# Fitting a minibinder to a bacterial DNA methyltransferase

A tyrosine sits in a short strand of our target, a bacterial adenine-specific DNA methyltransferase, with an arginine on one side and an isoleucine on the other. This strand and the nearby helices and loops form the binding site. Every structure and outcome here is a prediction, with no affinity measurement behind it.

Target: MINIQAKPILKWAGGKTQMLGDLLPKVPSSYGRYIEPFFGGGAMFFTLQPEQAIISDSNPELINLYRQVADNVDDVILRLKKYENSSEMFYSVRSQDWTKLPKSEAAARTIFLNKTCFNGLYRVNKKGQFNVPFGKYKNPKICDEAGLKAASDALKKAEIICGD

Starting binder: MSEDEELEAAGGKLIYRARNLSIYMFVAPDPDDPDEKIFALIIRRRRGGGSVDTDLVIVPNLEAARRVIERVVAEDEDDDD

Replacements are always in the binder. Each mutant is compared with the parent, the best design so far.

## 1. Ile38Leu

Problem: What does Ile38Leu do in the binder's third strand?

Solution: It is computed to be favorable, and becomes the parent. Isoleucine packs against target Lys16, Met19, Leu23 and Met44. Leucine keeps these and reaches Leu20, so branching farther from the backbone may suit this greasy patch.

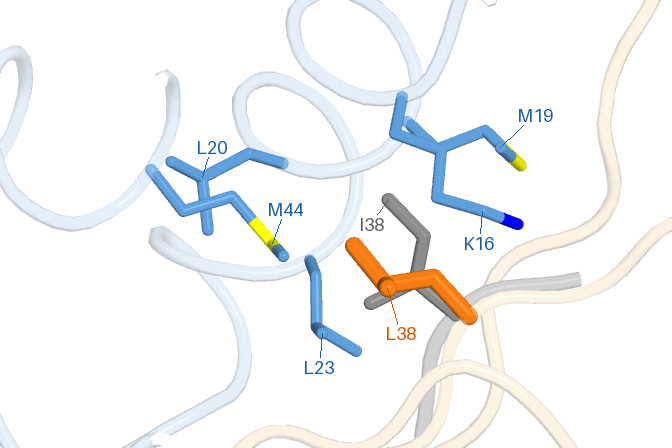
Ile38Leu beside target Met19, Leu20 and Leu23, with the old side chain gray, the new one orange and target residues blue. Here and below, any dashes link polar atoms that lie close in one sampled model; the description keeps to bonds found in a majority of the models.

## 2. Phe26Leu

Problem: How does Phe26Leu, in the second strand, fare?

Solution: It is predicted to be tolerated, without a gain, so the parent stays. Both side chains rest on target Lys26 and Val27, suggesting the ring is dispensable.

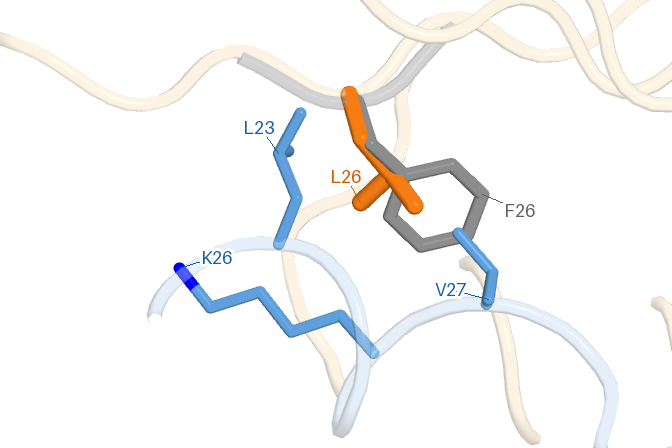
Phe26Leu near target Lys26 and Val27.

## 3. Leu38Phe and Arg67Trp

Problem: What follows from pairing Leu38Phe with Arg67Trp in the second helix?

Solution: A large predicted loss. Phenylalanine keeps target Met19 and Met44 but loses Lys16, Leu20 and Leu23, and binder Glu36 loses its salt bridge to Lys16. Position 67 moves from grazing target Phe38 to packing on Asp164. The rigid phenyl ring may fit poorly, though either replacement could be responsible.

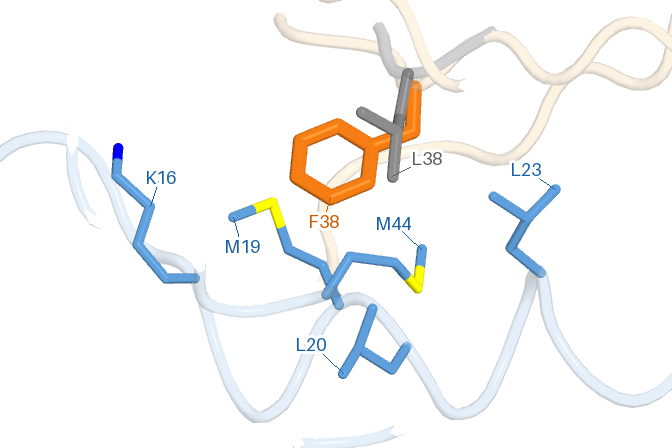
Leu38Phe among target Met19, Leu20, Leu23 and Met44.

## 4. Val57Leu and Pro60Leu

Problem: What about Val57Leu in the fourth strand, with Pro60Leu in the following loop?

Solution: The pair is expected to hurt. Position 57 still touches target Ile35 and Pro37, while position 60 trades target Phe38 for Lys16 and Met44. These contacts reveal no clear cause.

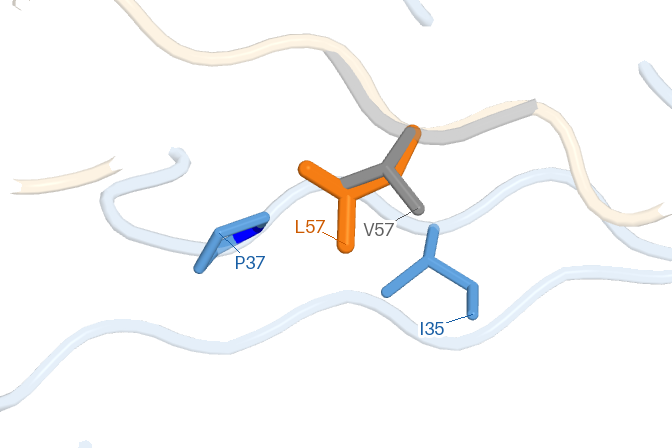
Val57Leu beside target Ile35 and Pro37.

## 5. Asp53Gln, Val57Trp and Pro60Tyr

Problem: How do Asp53Gln, Val57Trp and Pro60Tyr work together along the fourth strand and its loop?

Solution: They are predicted to be advantageous, and all enter the parent. Gln53 brushes target Arg33, where aspartate had no steady contact. Trp57 offers Ile35 and Pro37 a broader surface than valine, and Tyr60 swaps packing on target Phe38 for a hydrogen bond to target Glu36. This apparently outweighs losses elsewhere, including the Lys16 salt bridge, but the mutant cannot apportion credit.

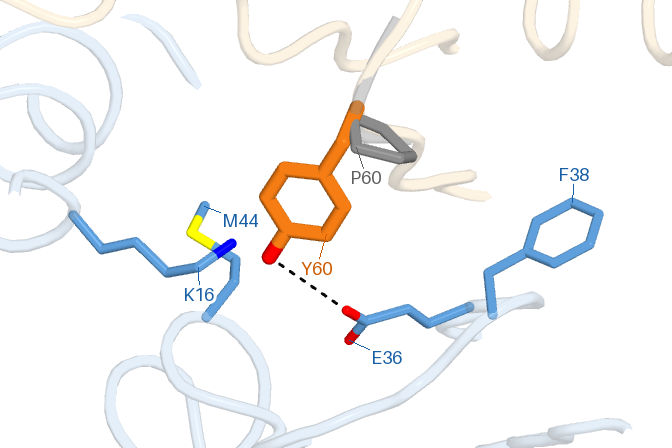
Pro60Tyr near target Glu36 and Phe38.

## 6. Glu3Leu, Glu6Ala and Thr54Val

Problem: What happens when Glu3Leu and Glu6Ala in the first helix join Thr54Val in the fourth strand?

Solution: The mutant is computed to be strongly unfavorable. Leu3 now grazes target Pro28, and position 6 still has no steady partner. Val54 retains threonine's packing on Tyr31 and backbone hydrogen bonds to Gly32 and Arg33. The contacts leave the drop unexplained.

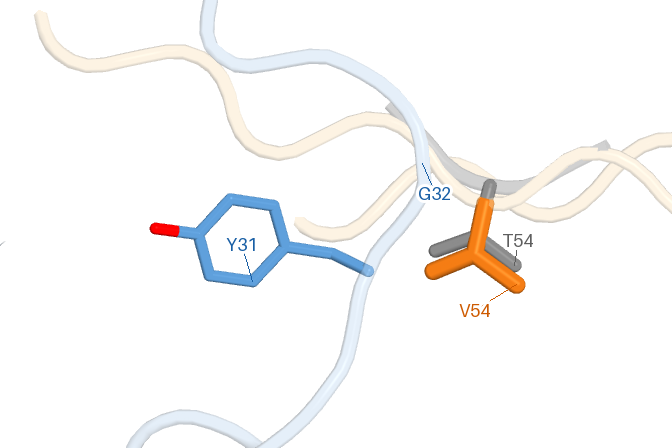
Thr54Val beside target Tyr31 and Gly32.

## 7. Leu56Asn

Problem: What is the effect of Leu56Asn, midway along the fourth strand?

Solution: It is predicted to be severely damaging. Leucine packs against target Tyr31 and Tyr34 while its backbone pairs with Arg33 and Ile35. With asparagine, the binder has no reliable modelled placement. A polar amide is probably a poor partner for those aromatic faces.

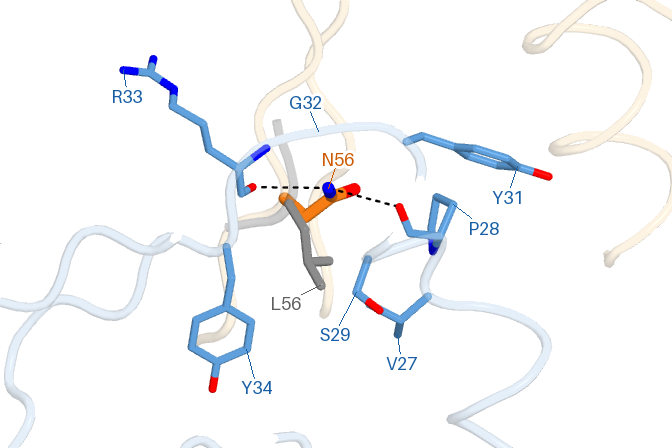
Leu56Asn near target Tyr31, Arg33 and Tyr34.

## 8. Tyr60Pro

Problem: What does Tyr60Pro, restoring the original loop residue, do?

Solution: The prediction is essentially unchanged, and the parent keeps tyrosine. Proline gives up the hydrogen bond to target Glu36 and returns to Phe38. Tyr60 therefore seems unlikely to account for the gain in mutant 5.

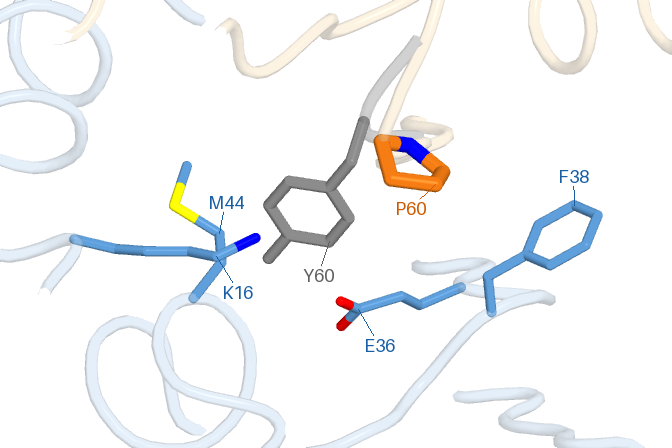
Tyr60Pro near target Glu36 and Phe38.

## 9. Ala64Glu

Problem: How does Ala64Glu behave in the second helix?

Solution: It brings a predicted loss. Alanine only skims target Phe38, whereas glutamate packs against it, and binder Glu36 regains its bridge to Lys16. Placing a carboxylate by a nonpolar ring may cost more than these contacts repay.

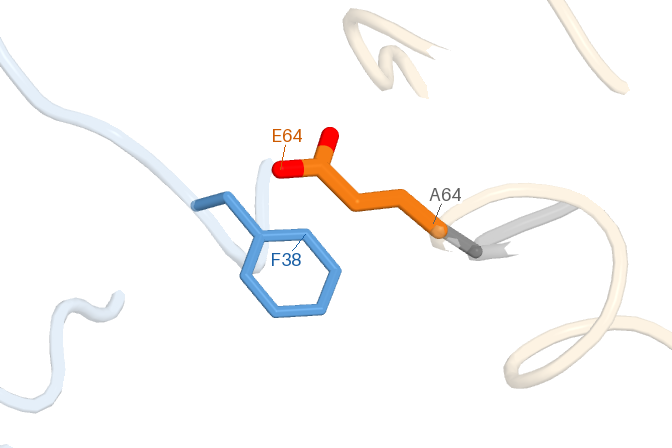
Ala64Glu beside target Phe38.

## 10. Asp55Trp

Problem: What comes of Asp55Trp in the fourth strand?

Solution: It is expected to hurt badly. Both residues pack on target Arg33 and Ile35, but only aspartate forms a salt bridge with Arg33. Losing that pairing is a likely cause, even though binder Arg45 no longer sits near Arg33's like charge.

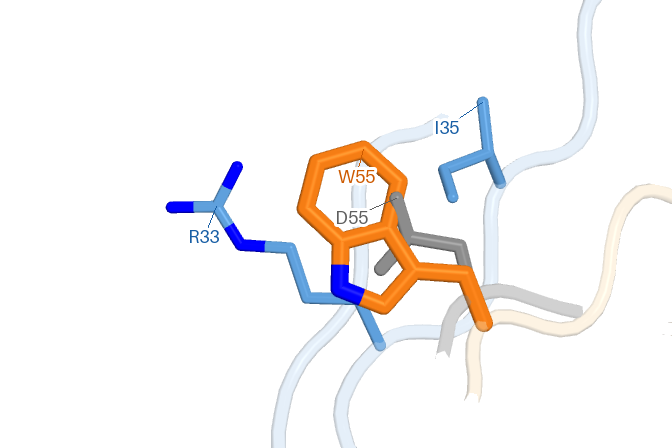
Asp55Trp beside target Arg33 and Ile35.

## 11. Leu7Tyr, Leu56Met and Ile58Leu

Problem: How does Leu7Tyr in the first helix combine with Leu56Met and Ile58Leu in the fourth strand?

Solution: The set is computed to be unfavorable. Tyr7 stays on target Pro28, although binder Ile42 leaves it. Met56 keeps leucine's partners, and Leu58 holds target Tyr34 and Met44 but loses Glu36. The packing may be less snug despite new polar contacts elsewhere, but no single replacement can be blamed.

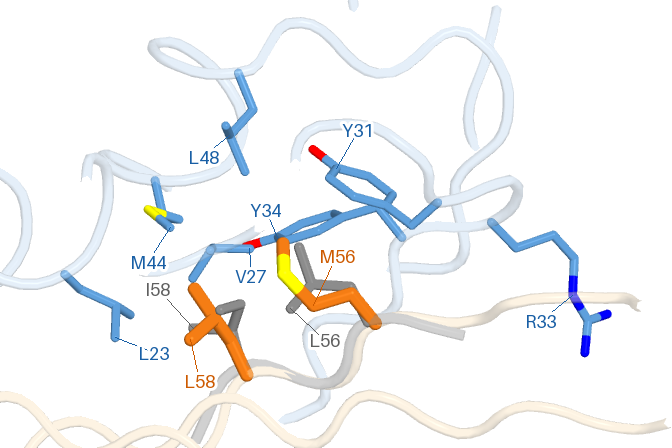
Leu56Met and Ile58Leu around target Tyr31, Tyr34 and Met44.

## 12. Trp57Ile

Problem: Where does Trp57Ile leave the design?

Solution: With a predicted loss. Isoleucine touches the same target residues, Ile35 and Pro37, but presumably covers them less fully than the broad indole ring. This lone replacement suggests that Trp57 contributes to the gain in mutant 5.

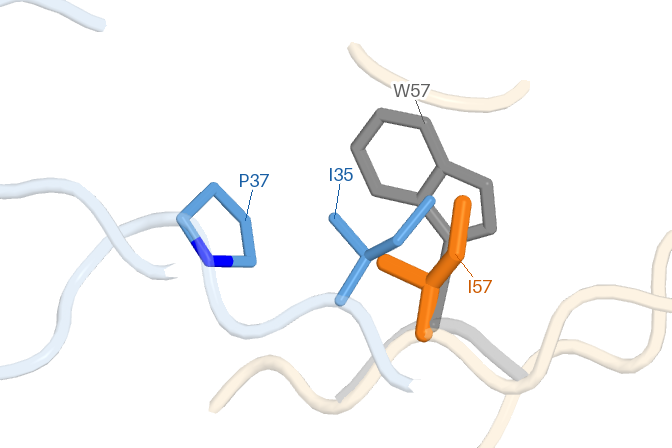
Trp57Ile beside target Ile35 and Pro37.

## 13. Met25Glu and Pro31Lys

Problem: What do Met25Glu in the second strand and Pro31Lys in the next loop bring?

Solution: They are expected to help, and both join the parent. Position 25 has no steady target contact either way. Lys31 keeps proline's packing on target Gln18 and adds a backbone hydrogen bond to it. Binder Pro29 gains one too, while Tyr60 loses its bond to target Glu36. Unlike proline, lysine has a backbone NH and may let the loop settle, though Glu25 could also contribute.

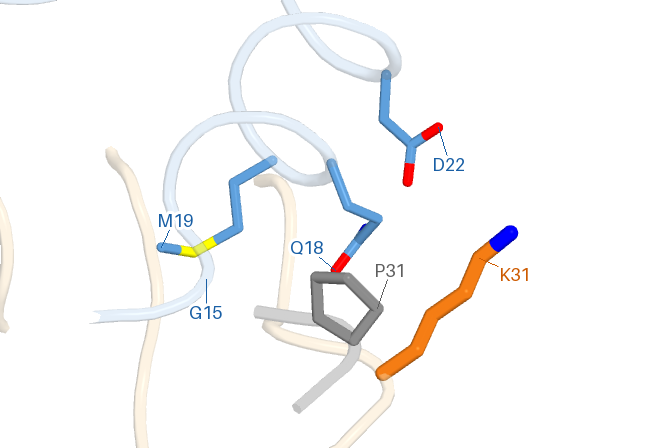
Pro31Lys near target Gln18 and Met19.

## 14. Glu8Ala, Arg19Pro and Trp57Val

Problem: What results from Glu8Ala in the first helix, Arg19Pro in a loop, and Trp57Val?

Solution: The combination is predicted to be highly damaging. Positions 8 and 19 have no steady target contact before or after, and Val57 still meets Ile35 and Pro37. However, the binder shifts, losing contacts with target Gln18, Leu23 and Lys26. The smaller residue at 57 may contribute, as may a loop strained by proline.

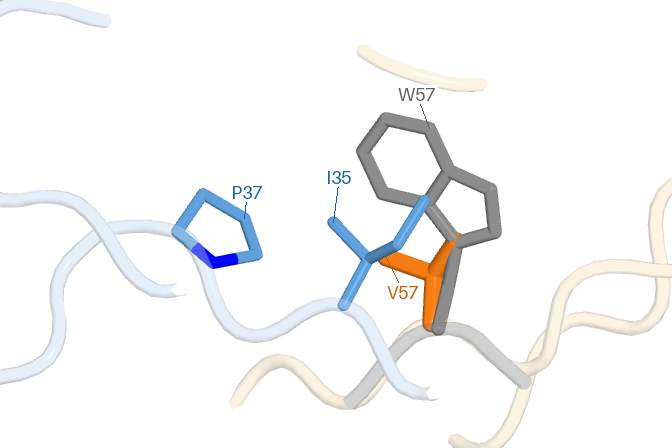
Trp57Val beside target Ile35 and Pro37.

## 15. Glu3Leu, Val27Arg and Tyr60Pro

Problem: How does Val27Arg, in the second strand, fare alongside Glu3Leu and Tyr60Pro?

Solution: The predicted loss is large. Leu3 finds target Tyr31, Arg27 loses valine's light touch on Leu23, and position 60 moves from Lys16 to Phe38. The binder slides, breaking contacts with Leu23, Lys26 and Pro28. Since Tyr60Pro was neutral in an earlier parent, suspicion falls on the other two.

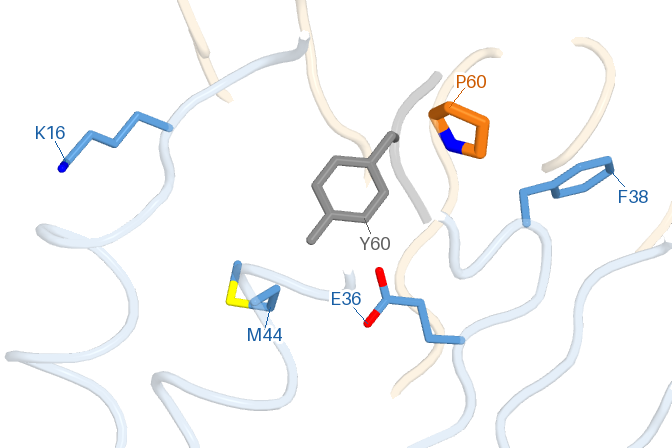
Tyr60Pro near target Lys16 and Phe38.

## What this target wants

The best design is mutant 13, carrying Met25Glu, Pro31Lys, Ile38Leu, Asp53Gln, Val57Trp and Pro60Tyr. It is predicted to be far better than the start, with a confidently modelled interface.

Final binder: MSEDEELEAAGGKLIYRARNLSIYEFVAPDKDDPDEKLFALIIRRRRGGGSVQTDLWIVYNLEAARRVIERVVAEDEDDDD

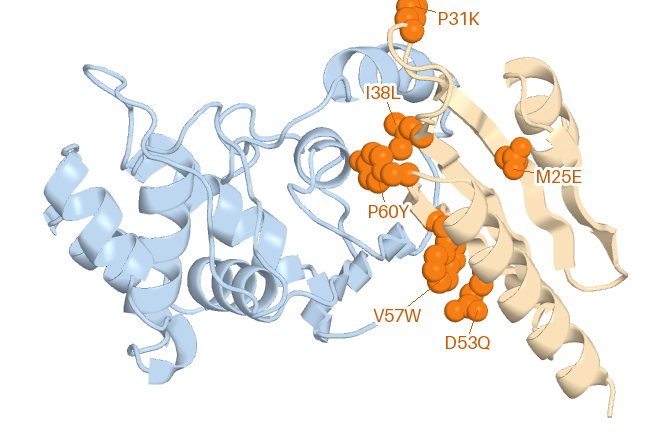
The final complex, with the target pale blue, the binder pale orange and side chains that differ from the start as orange spheres.

The predictions favor a binder strand, positions 54 to 58, paired backbone to backbone with target Gly32 to Ile35. Along it they favor aspartate at 55 for Arg33, leucine at 56 for Tyr31 and Tyr34, a broad tryptophan at 57 over Ile35 and Pro37, and, less certainly, isoleucine at 58.

Against the target's helix, they favor leucine at 38 for Met19, Leu20 and Leu23, and a loop whose backbone can hydrogen-bond to Gln18, as seen with Lys31 and Glu25 together. Position 26 accepts phenylalanine or leucine, and 60 accepts tyrosine or proline.

They disfavor a polar amide at 56, bulk in place of charge at 55, a smaller side chain at 57 and glutamate at 64. Phe38 and Leu3 in the binder also warrant caution, though both appear only alongside other replacements.